Researcher: How can a small helical binder cover exposed hydrophobic side chains while satisfying the charges and backbone groups around them? That is the problem at this site on the ricin B-type lectin domain of SNAI, a ribosome-inactivating protein from Sambucus nigra.

The target sequence is VEVTRRISGWDGLCVDVRYGHYIDGNPVQLRPCGNECNQLWTFRTDGTIRWLGKCLTASSSVMIYDCNTVPPEATKWVVSIDGTITNPHSGLVLTAPQAAEGTALSLENNIHAARQGWTVG

The starting binder is SWADVIQKLDSPKTAKQREQIAKILSSGGGKEQAEQLKKLLKLFREEDAPELEKLLEKAVAEE

Predicted complex (target, then binder):
């Protein structure tokens, strides 16, 4: 069953497509949670997390890309009960480097830090 | 809800218009966004247009 939800994390900030730009390589960042549609992510049964069909993608930082233009393993995520969101290929977890609006998300080793804990909607 | 709208727009059927859809969604104002999306749907005559229009009306009503 596919669901579409906001993803909130450190200091209650939300995972957000920067400026809502529909462009491959556009950063995924933290922003105050609101009614903005660029904070609504569809969790697909194939393990992808998508905004308007573009995939949350593990690259040099976390960005959106057309799912077909990147290696499939870069687009797969596991949402765990402990609050982590893991890219299984790399073994790294979605991480907020700072609790600040506009901070681009990263992938880092899981140290069970608050900045690596997420709530799906 | 807008979550339901976004989930429906995740369909391959809207692939050609997603950049324009994203611009509309960035413009703020839920009611105006809904009206602009309805106009876009009429332009490309998608099979899902009636269902998406119902979802848009529901999302605006829930605001």
């Amino acid at each position: 069953v596919e669901v579409t939800r906001r993803i909130s994390g450190w200091d209650g900030l939300c995972v957000d497509v920067r400026y809502g730009h529909y462009i491959d390589g556009n950063p995924v960042q933290l922003r105050p949670c609101g009614n903005e549609c660029n904070q609504l992510w569809t969790f697909r049964t194939d393990g992808t997390i998508r905004w308007l069909g573009k995939c949350l993608t593990a690259s040099s930082s976390v960005m959106i890309y057309d799912c077909n233009t990147v290696p499939p393993e870069a687009t797969k995520w596991v949402v765990s009960i402990d609050g982590t969101i893991t890219n299984p290929h790399s073994g790294l977890v979605l991480t907020a480097p700072q609790a600040a609006e506009g901070t681009a998300l990263s992938l880092e080793n899981n140290i069970h830090a608050a900045r690596q804990g997420w709530t799906v909607g | 809800s807008w979550a339901d709208v976004i989930q429906k727009l995740d369909s391959p059927k809207t692939a050609k218009q997603r950049e324009q859809i994203a611009k509309i969604l960035s413009s703020g104002g839920g009611k105006e966004q809904a009206e602009q999306l309805k106009k876009l749907l009429k332009l490309f005559r998608e099979e899902d247009a009636p269902e998406l229009e119902k979802l848009l009306e529901k999302a605006v009503a829930e605001e």

Modeller: Every structure and binding outcome here is computed, not measured. Initially, binder helix 1 lies against target Thr4, Cys37 and Arg44, and helix 2 against target Tyr22 and Leu52. Each mutant carries binder replacements and is compared with its parent, the incumbent, meaning the best design so far.

Researcher: What comes of Gln7 to Asp, Ser11 to Lys, Gln33 to Lys and Leu40 to Ala?

Modeller: Predicted affinity is far lower. Of these residues, only Gln7 steadily touches the target, hydrogen bonding to its Glu2 and Thr4. The mutant cannot be placed reliably, but shorter Asp, lacking an amide donor, plausibly loses those bonds.

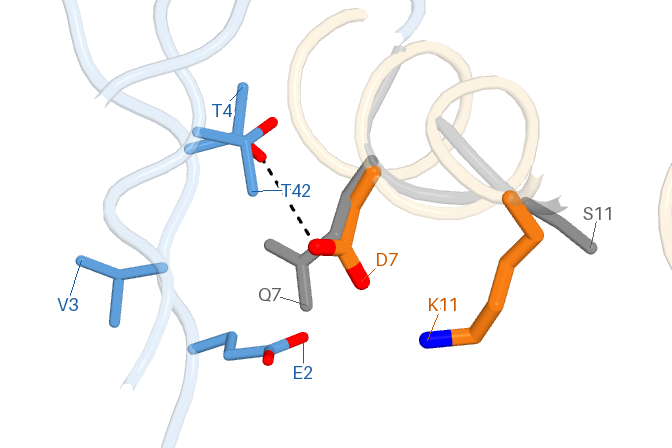
Gln7 to Asp and Ser11 to Lys, with old side chains gray, new ones orange, and target Glu2, Val3, Thr4 and Thr42 blue. In every panel, a dashed line is a polar contact in that particular model; the text goes by what most predictions agree on, which may be fewer bonds.

Researcher: And Gln7 to Lys, Ile21 to Phe, Leu37 to Phe and Leu40 to Asn?

Modeller: This mutant is inferior by the score. Its placement is uncertain, but Lys may fail to reproduce the Gln7 hydrogen bonds. Ile21, against target Leu52, also changes, so the effects are entangled.

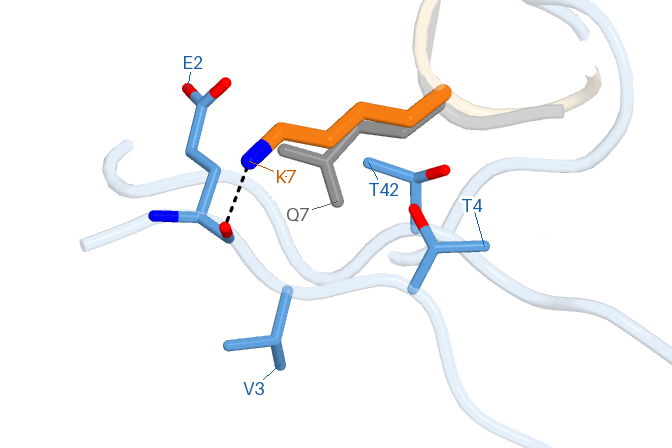
Gln7 to Lys, with target Glu2, Val3 and Thr4.

Researcher: What about Ile6 to Phe, Gln7 to Lys, Asp10 to His and Arg18 to Val?

Modeller: By the model, binding is much less likely, and no dependable arrangement emerges. Probable costs include the Asp10 salt bridge to target Arg44 and the Arg18 hydrogen bond to the backbone of target Leu52.

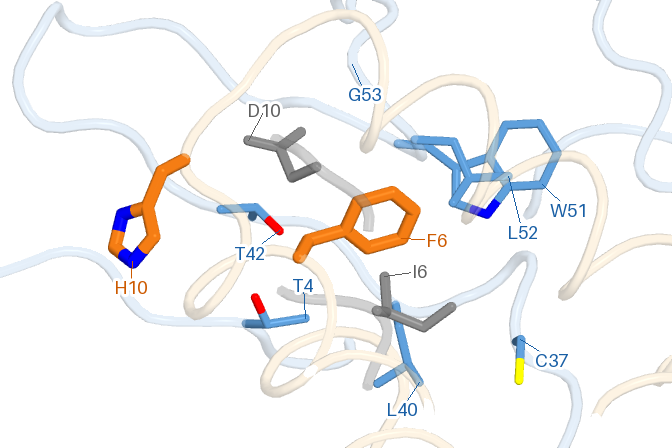
Asp10 to His and Ile6 to Phe, laid onto the earlier pose, with target Cys37, Leu40 and Thr42.

Researcher: How do Glu19 to Tyr and Ala22 to Tyr fare in helix 2?

Modeller: The pair is far inferior by the score. Ala22 rests against target Tyr22, which Glu19 only grazes. Two added rings may crowd that spot, though their positions are unresolved.

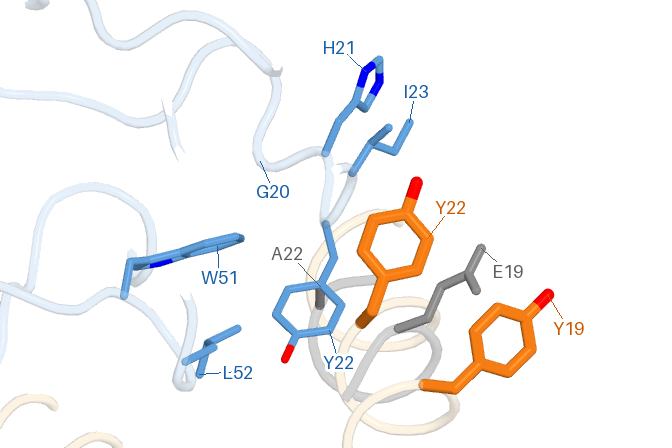
Ala22 to Tyr and Glu19 to Tyr, with target His21, Tyr22 and Leu52.

Researcher: Take Ser11 to Asn, Ile21 to Phe, Leu25 to Ile and Leu37 to Val.

Modeller: Predicted affinity is higher, and all four pass into the new incumbent. Where Ile21 meets only target Leu52, Phe21 also reaches target Cys37. Ile25 merely brushes that cysteine, whereas Leu25 contacts both residues. Binder positions 11 and 37 make no steady contact. The larger ring may cover the hydrophobic patch better, but its contribution is not isolated.

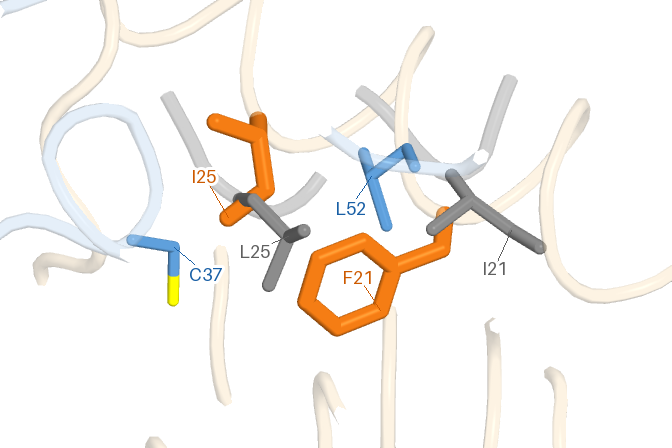
Ile21 to Phe and Leu25 to Ile, with target Cys37 and Leu52.

Researcher: What follows from Ile6 to Met, Asp10 to Glu, Phe21 to Ile and Gly30 to Val?

Modeller: Much lower predicted affinity, with no trustworthy geometry. The Phe21 ring is gone, and Glu keeps the charge but may be too long for the salt bridge to target Arg44. Val could also crowd the loop where Gly30 skims the target.

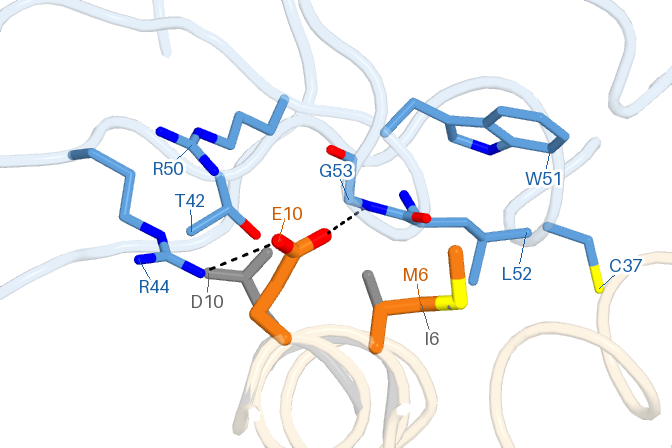
Asp10 to Glu and Ile6 to Met, with target Cys37, Thr42 and Arg44.

Researcher: And Gln7 to Met, Phe21 to Ile, Ala22 to Ile and Glu63 to Ile?

Modeller: The score rates it far inferior. New contacts are unclear, but Met cannot replace an amide's hydrogen bonds to target Thr4, and packing against target Cys37 and Tyr22 may suffer too.

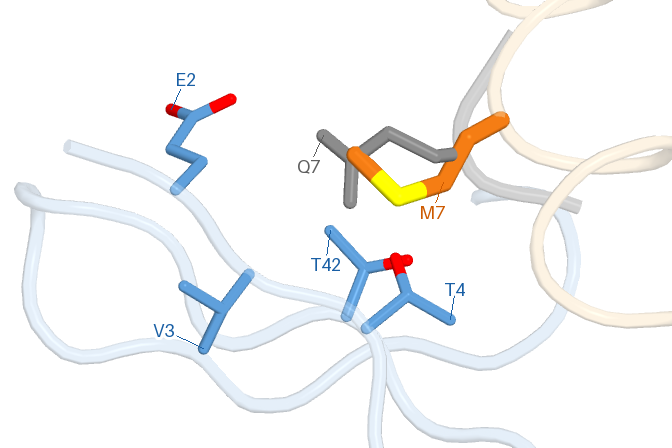
Gln7 to Met, laid onto the earlier pose, with target Val3 and Thr4.

Researcher: What about just Trp2 to Ile and Asp10 to Ser?

Modeller: That mutant is far less likely to bind, by the model, and has no settled position. Ser cannot form the salt bridge to target Arg44, and Ile presumably covers target Cys37 less well than Trp.

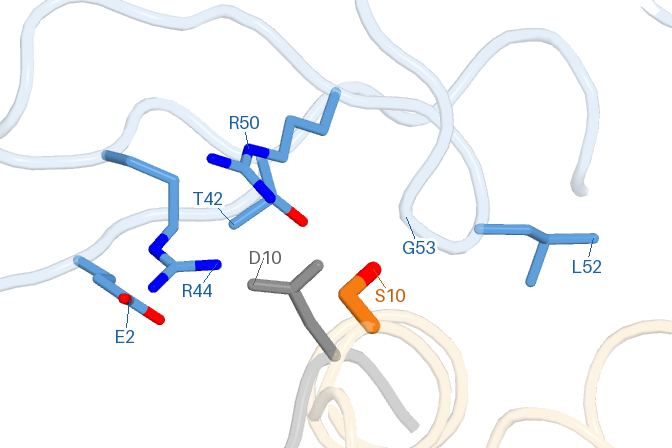
Asp10 to Ser, with target Thr42 and Arg44.

Researcher: Consider Gln7 to His, Gln20 to Ile, Ile25 to Phe and Gln33 to Ala.

Modeller: Predicted affinity falls sharply. With no reliable structure, I can only infer that rigid His misses the Gln7 bonds to target Thr4, or that Phe25 is too bulky beside target Cys37.

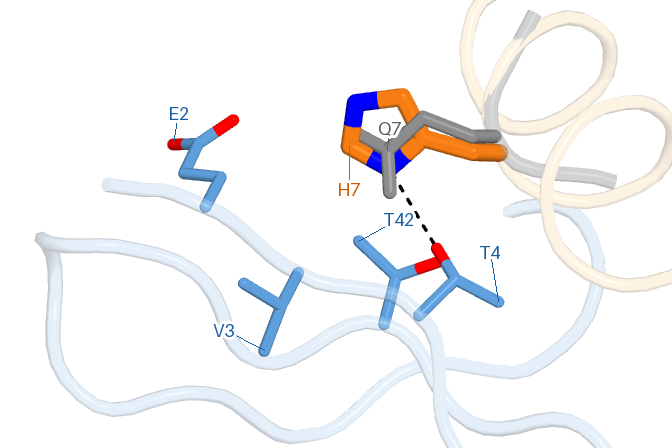
Gln7 to His, with target Glu2 and Thr4.

Researcher: How about Ile6 to Ala, Gly28 to Ser, Glu35 to Lys and Lys38 to Leu?

Modeller: It is greatly inferior by the score. Only Ile6 has steady contacts, nestling among target Thr4, Cys37 and Leu40. Ala would probably leave a gap there, although the mutant's fit is undetermined.

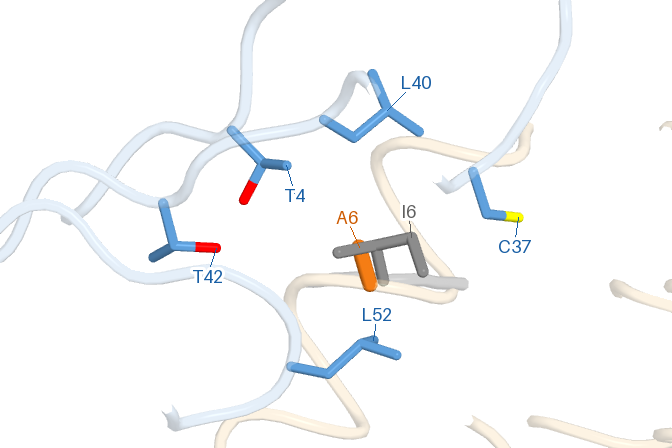
Ile6 to Ala, with target Thr4, Cys37 and Leu40.

Researcher: And Ile6 to Phe, with Ile25 to Leu, Leu40 to Gln and Glu47 to Gln?

Modeller: The model finds binding far less likely and offers no firm placement. Leu25 restores a starting residue, and binder positions 40 and 47 lack steady contacts, so suspicion falls on Phe fitting the Ile6 niche poorly.

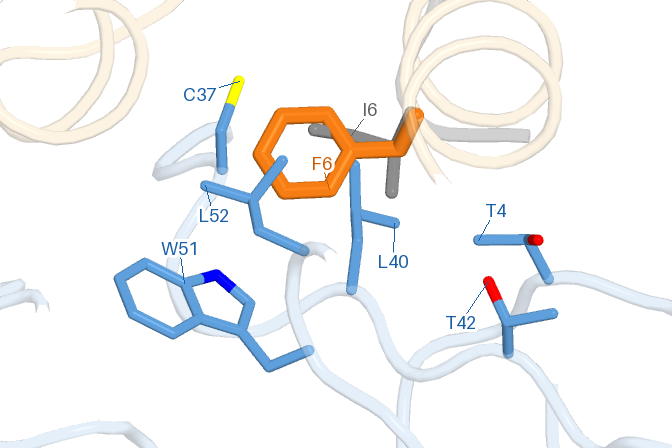
Ile6 to Phe, with target Thr4, Cys37 and Leu40.

Researcher: What do Ala3 to Ile and Ala22 to Arg give?

Modeller: Far lower predicted affinity. These alanines sit against target Thr4 and Tyr22, respectively. Larger side chains might push the helices away, but the new arrangement is too uncertain to tell.

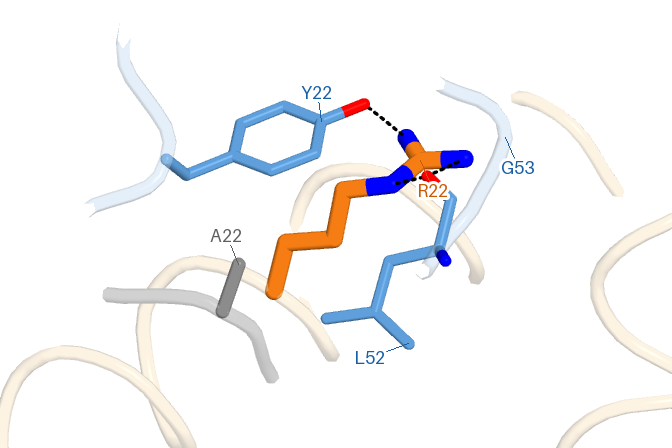
Ala22 to Arg, with target Tyr22 and Leu52.

Researcher: Suppose we have Ile6 to Pro, Lys8 to Ala, Leu40 to Gln and Glu57 to Ala.

Modeller: By the score, that is far inferior, without a credible bound geometry. Pro likely distorts helix 1 while sacrificing the Ile6 packing. The other three positions have no steady target contacts to lose.

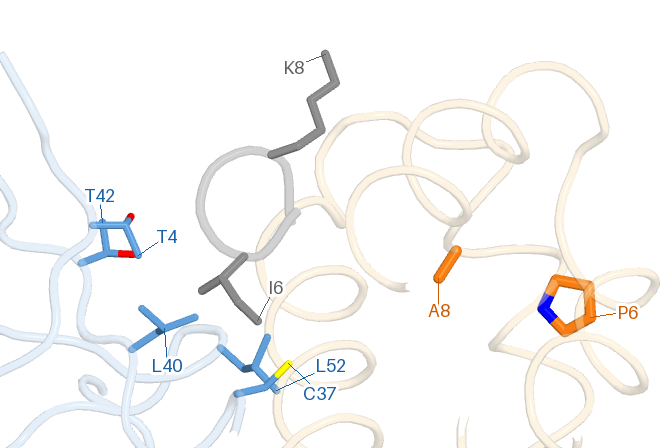
Ile6 to Pro and Lys8 to Ala, laid onto the earlier pose, with target Thr4, Cys37 and Leu40.

Researcher: What of Ala3 to Gly, Arg18 to Lys, Gly29 to Asn and Glu63 to Gly?

Modeller: Binding becomes much less likely, by the model, and the complex is ill defined. Lys retains the charge but may miss the Arg18 bond to the backbone of target Leu52. Gly3 could also loosen helix 1.

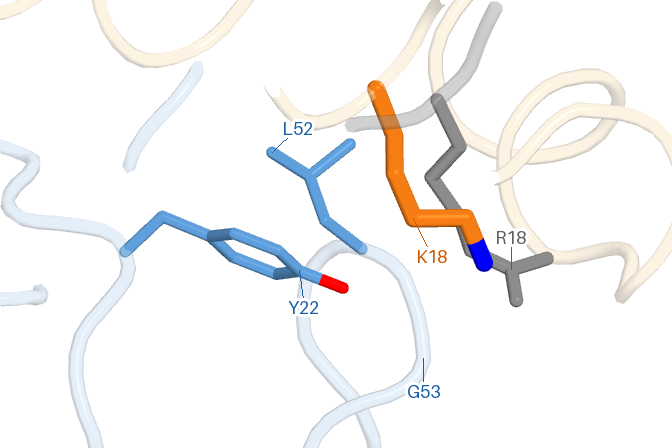
Arg18 to Lys, with target Tyr22, Leu52 and Gly53.

Researcher: And Ala3 to Arg, Gln7 to Asn, Lys31 to Arg and Glu32 to Asp?

Modeller: Predicted affinity is far lower, with the new contacts unknown. Shortening Gln7 and Glu32 may put their partners, target Thr4 and Cys37, out of reach, while Arg3 may crowd helix 1 against the target.

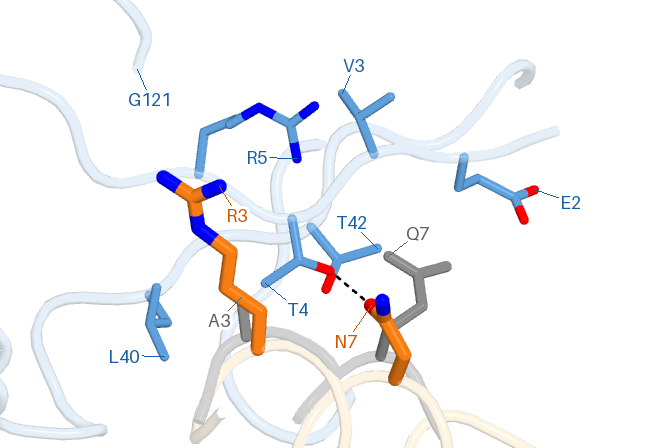
Gln7 to Asn and Ala3 to Arg, with target Glu2, Thr4 and Arg5.

Researcher: How do Thr14 to Leu, Gln33 to Gly, Ala34 to Lys and Leu40 to Asn fare?

Modeller: This mutant is superior by the score and becomes the incumbent. Unlike Ala34, Lys34 reaches from helix 3 to target Glu36, packing against it and forming a salt bridge. The other three make no steady contact, so charge pairing is a plausible, unproven cause. Elsewhere, Trp2 gains contact with target Glu36 and Ala3 with target Leu40, though Arg18 nears the like-charged target Arg44.

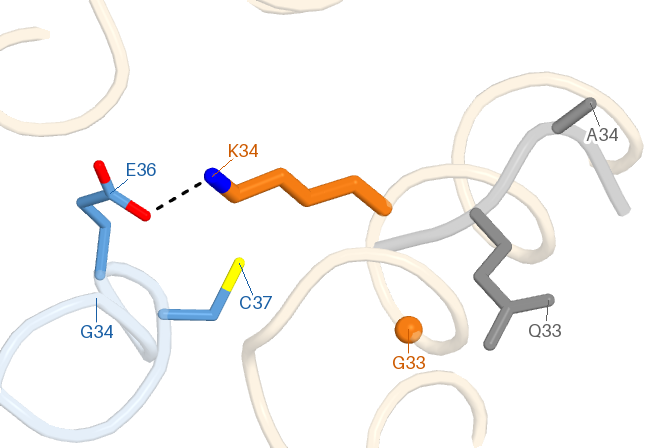
Ala34 to Lys and Gln33 to Gly, the old binder laid onto the new pose, with target Gly34, Glu36 and Cys37.

Researcher: What about Ile6 to Phe with Arg18 to Leu?

Modeller: Predicted affinity drops steeply, and the binder has no clear orientation. Leu cannot supply a side-chain hydrogen bond to target Leu52, and Phe may overfill the space by target Cys37.

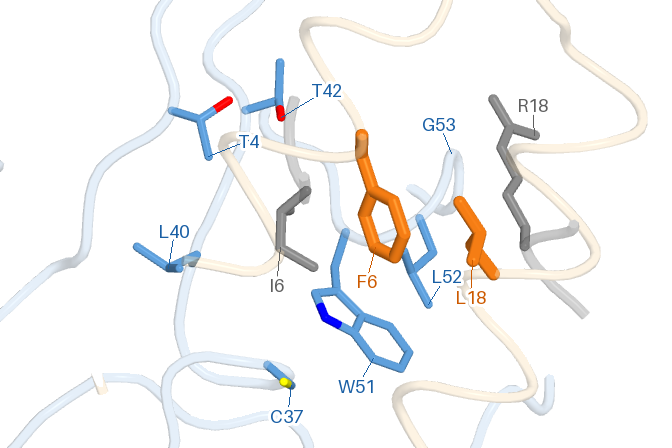
Ile6 to Phe and Arg18 to Leu, laid onto the earlier pose, with target Cys37, Leu40 and Leu52.

Researcher: And Lys8 to Ala with Glu57 to Thr?

Modeller: It is more likely to bind, by the model, so both are kept. Neither position, in helices 1 and 4, steadily touches the target before or after. Gly30 gains a backbone hydrogen bond with target Tyr19, and Ala3 loses contact with target Leu40, but no direct contact explains the gain.

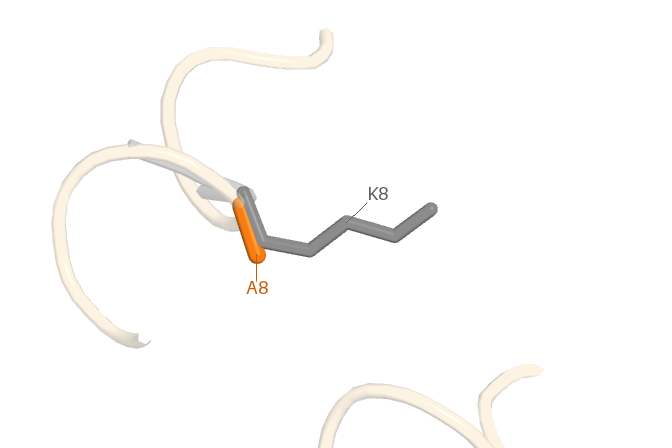
Lys8 to Ala, with no target residue close enough to draw.

Researcher: Which design is best overall?

Modeller: That last mutant, whose predicted affinity is far higher than the start's and whose modelled interface is confident. It carries Ala8, Asn11, Leu14, Phe21, Ile25, Gly33, Lys34, Val37, Asn40 and Thr57.

Its sequence is SWADVIQALDNPKLAKQREQFAKIISSGGGKEGKEQVKKNLKLFREEDAPELEKLLTKAVAEE

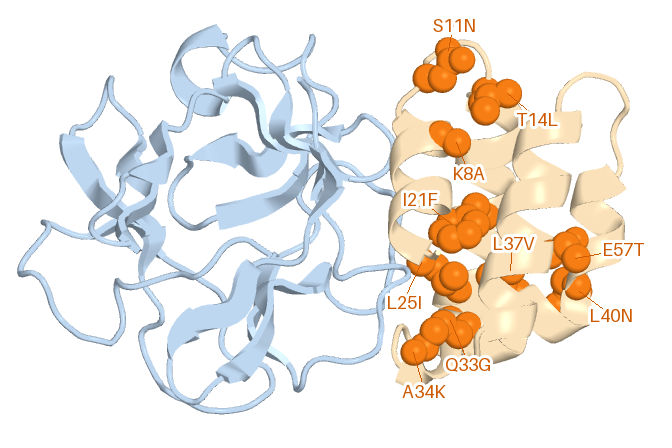
The whole final complex, target pale blue and binder pale orange, with side chains that differ from the start as orange spheres.

Researcher: So what does this target want from a binder?

Modeller: Replacements always come in groups here, so individual preferences are inferred. The predictions favor hydrophobic cover for target Cys37, Leu40 and Leu52, supplied by Trp2, Ile6, Leu9, Phe21 and Ile25. Around that patch, they favor polar side chains of particular reach: Gln7 for target Thr4, Asp10 for target Arg44, Arg18 for the backbone of target Leu52, and Lys34 for target Glu36. Small residues seem to suit the close approaches, Ala22 by target Tyr22 and Gly30 by target Tyr19. The predictions argue against resizing Ile6 or putting Pro there, adding bulk at binder positions 3, 22 and 30, and exchanging Gln7, Asp10 or Arg18 even for close chemical relatives.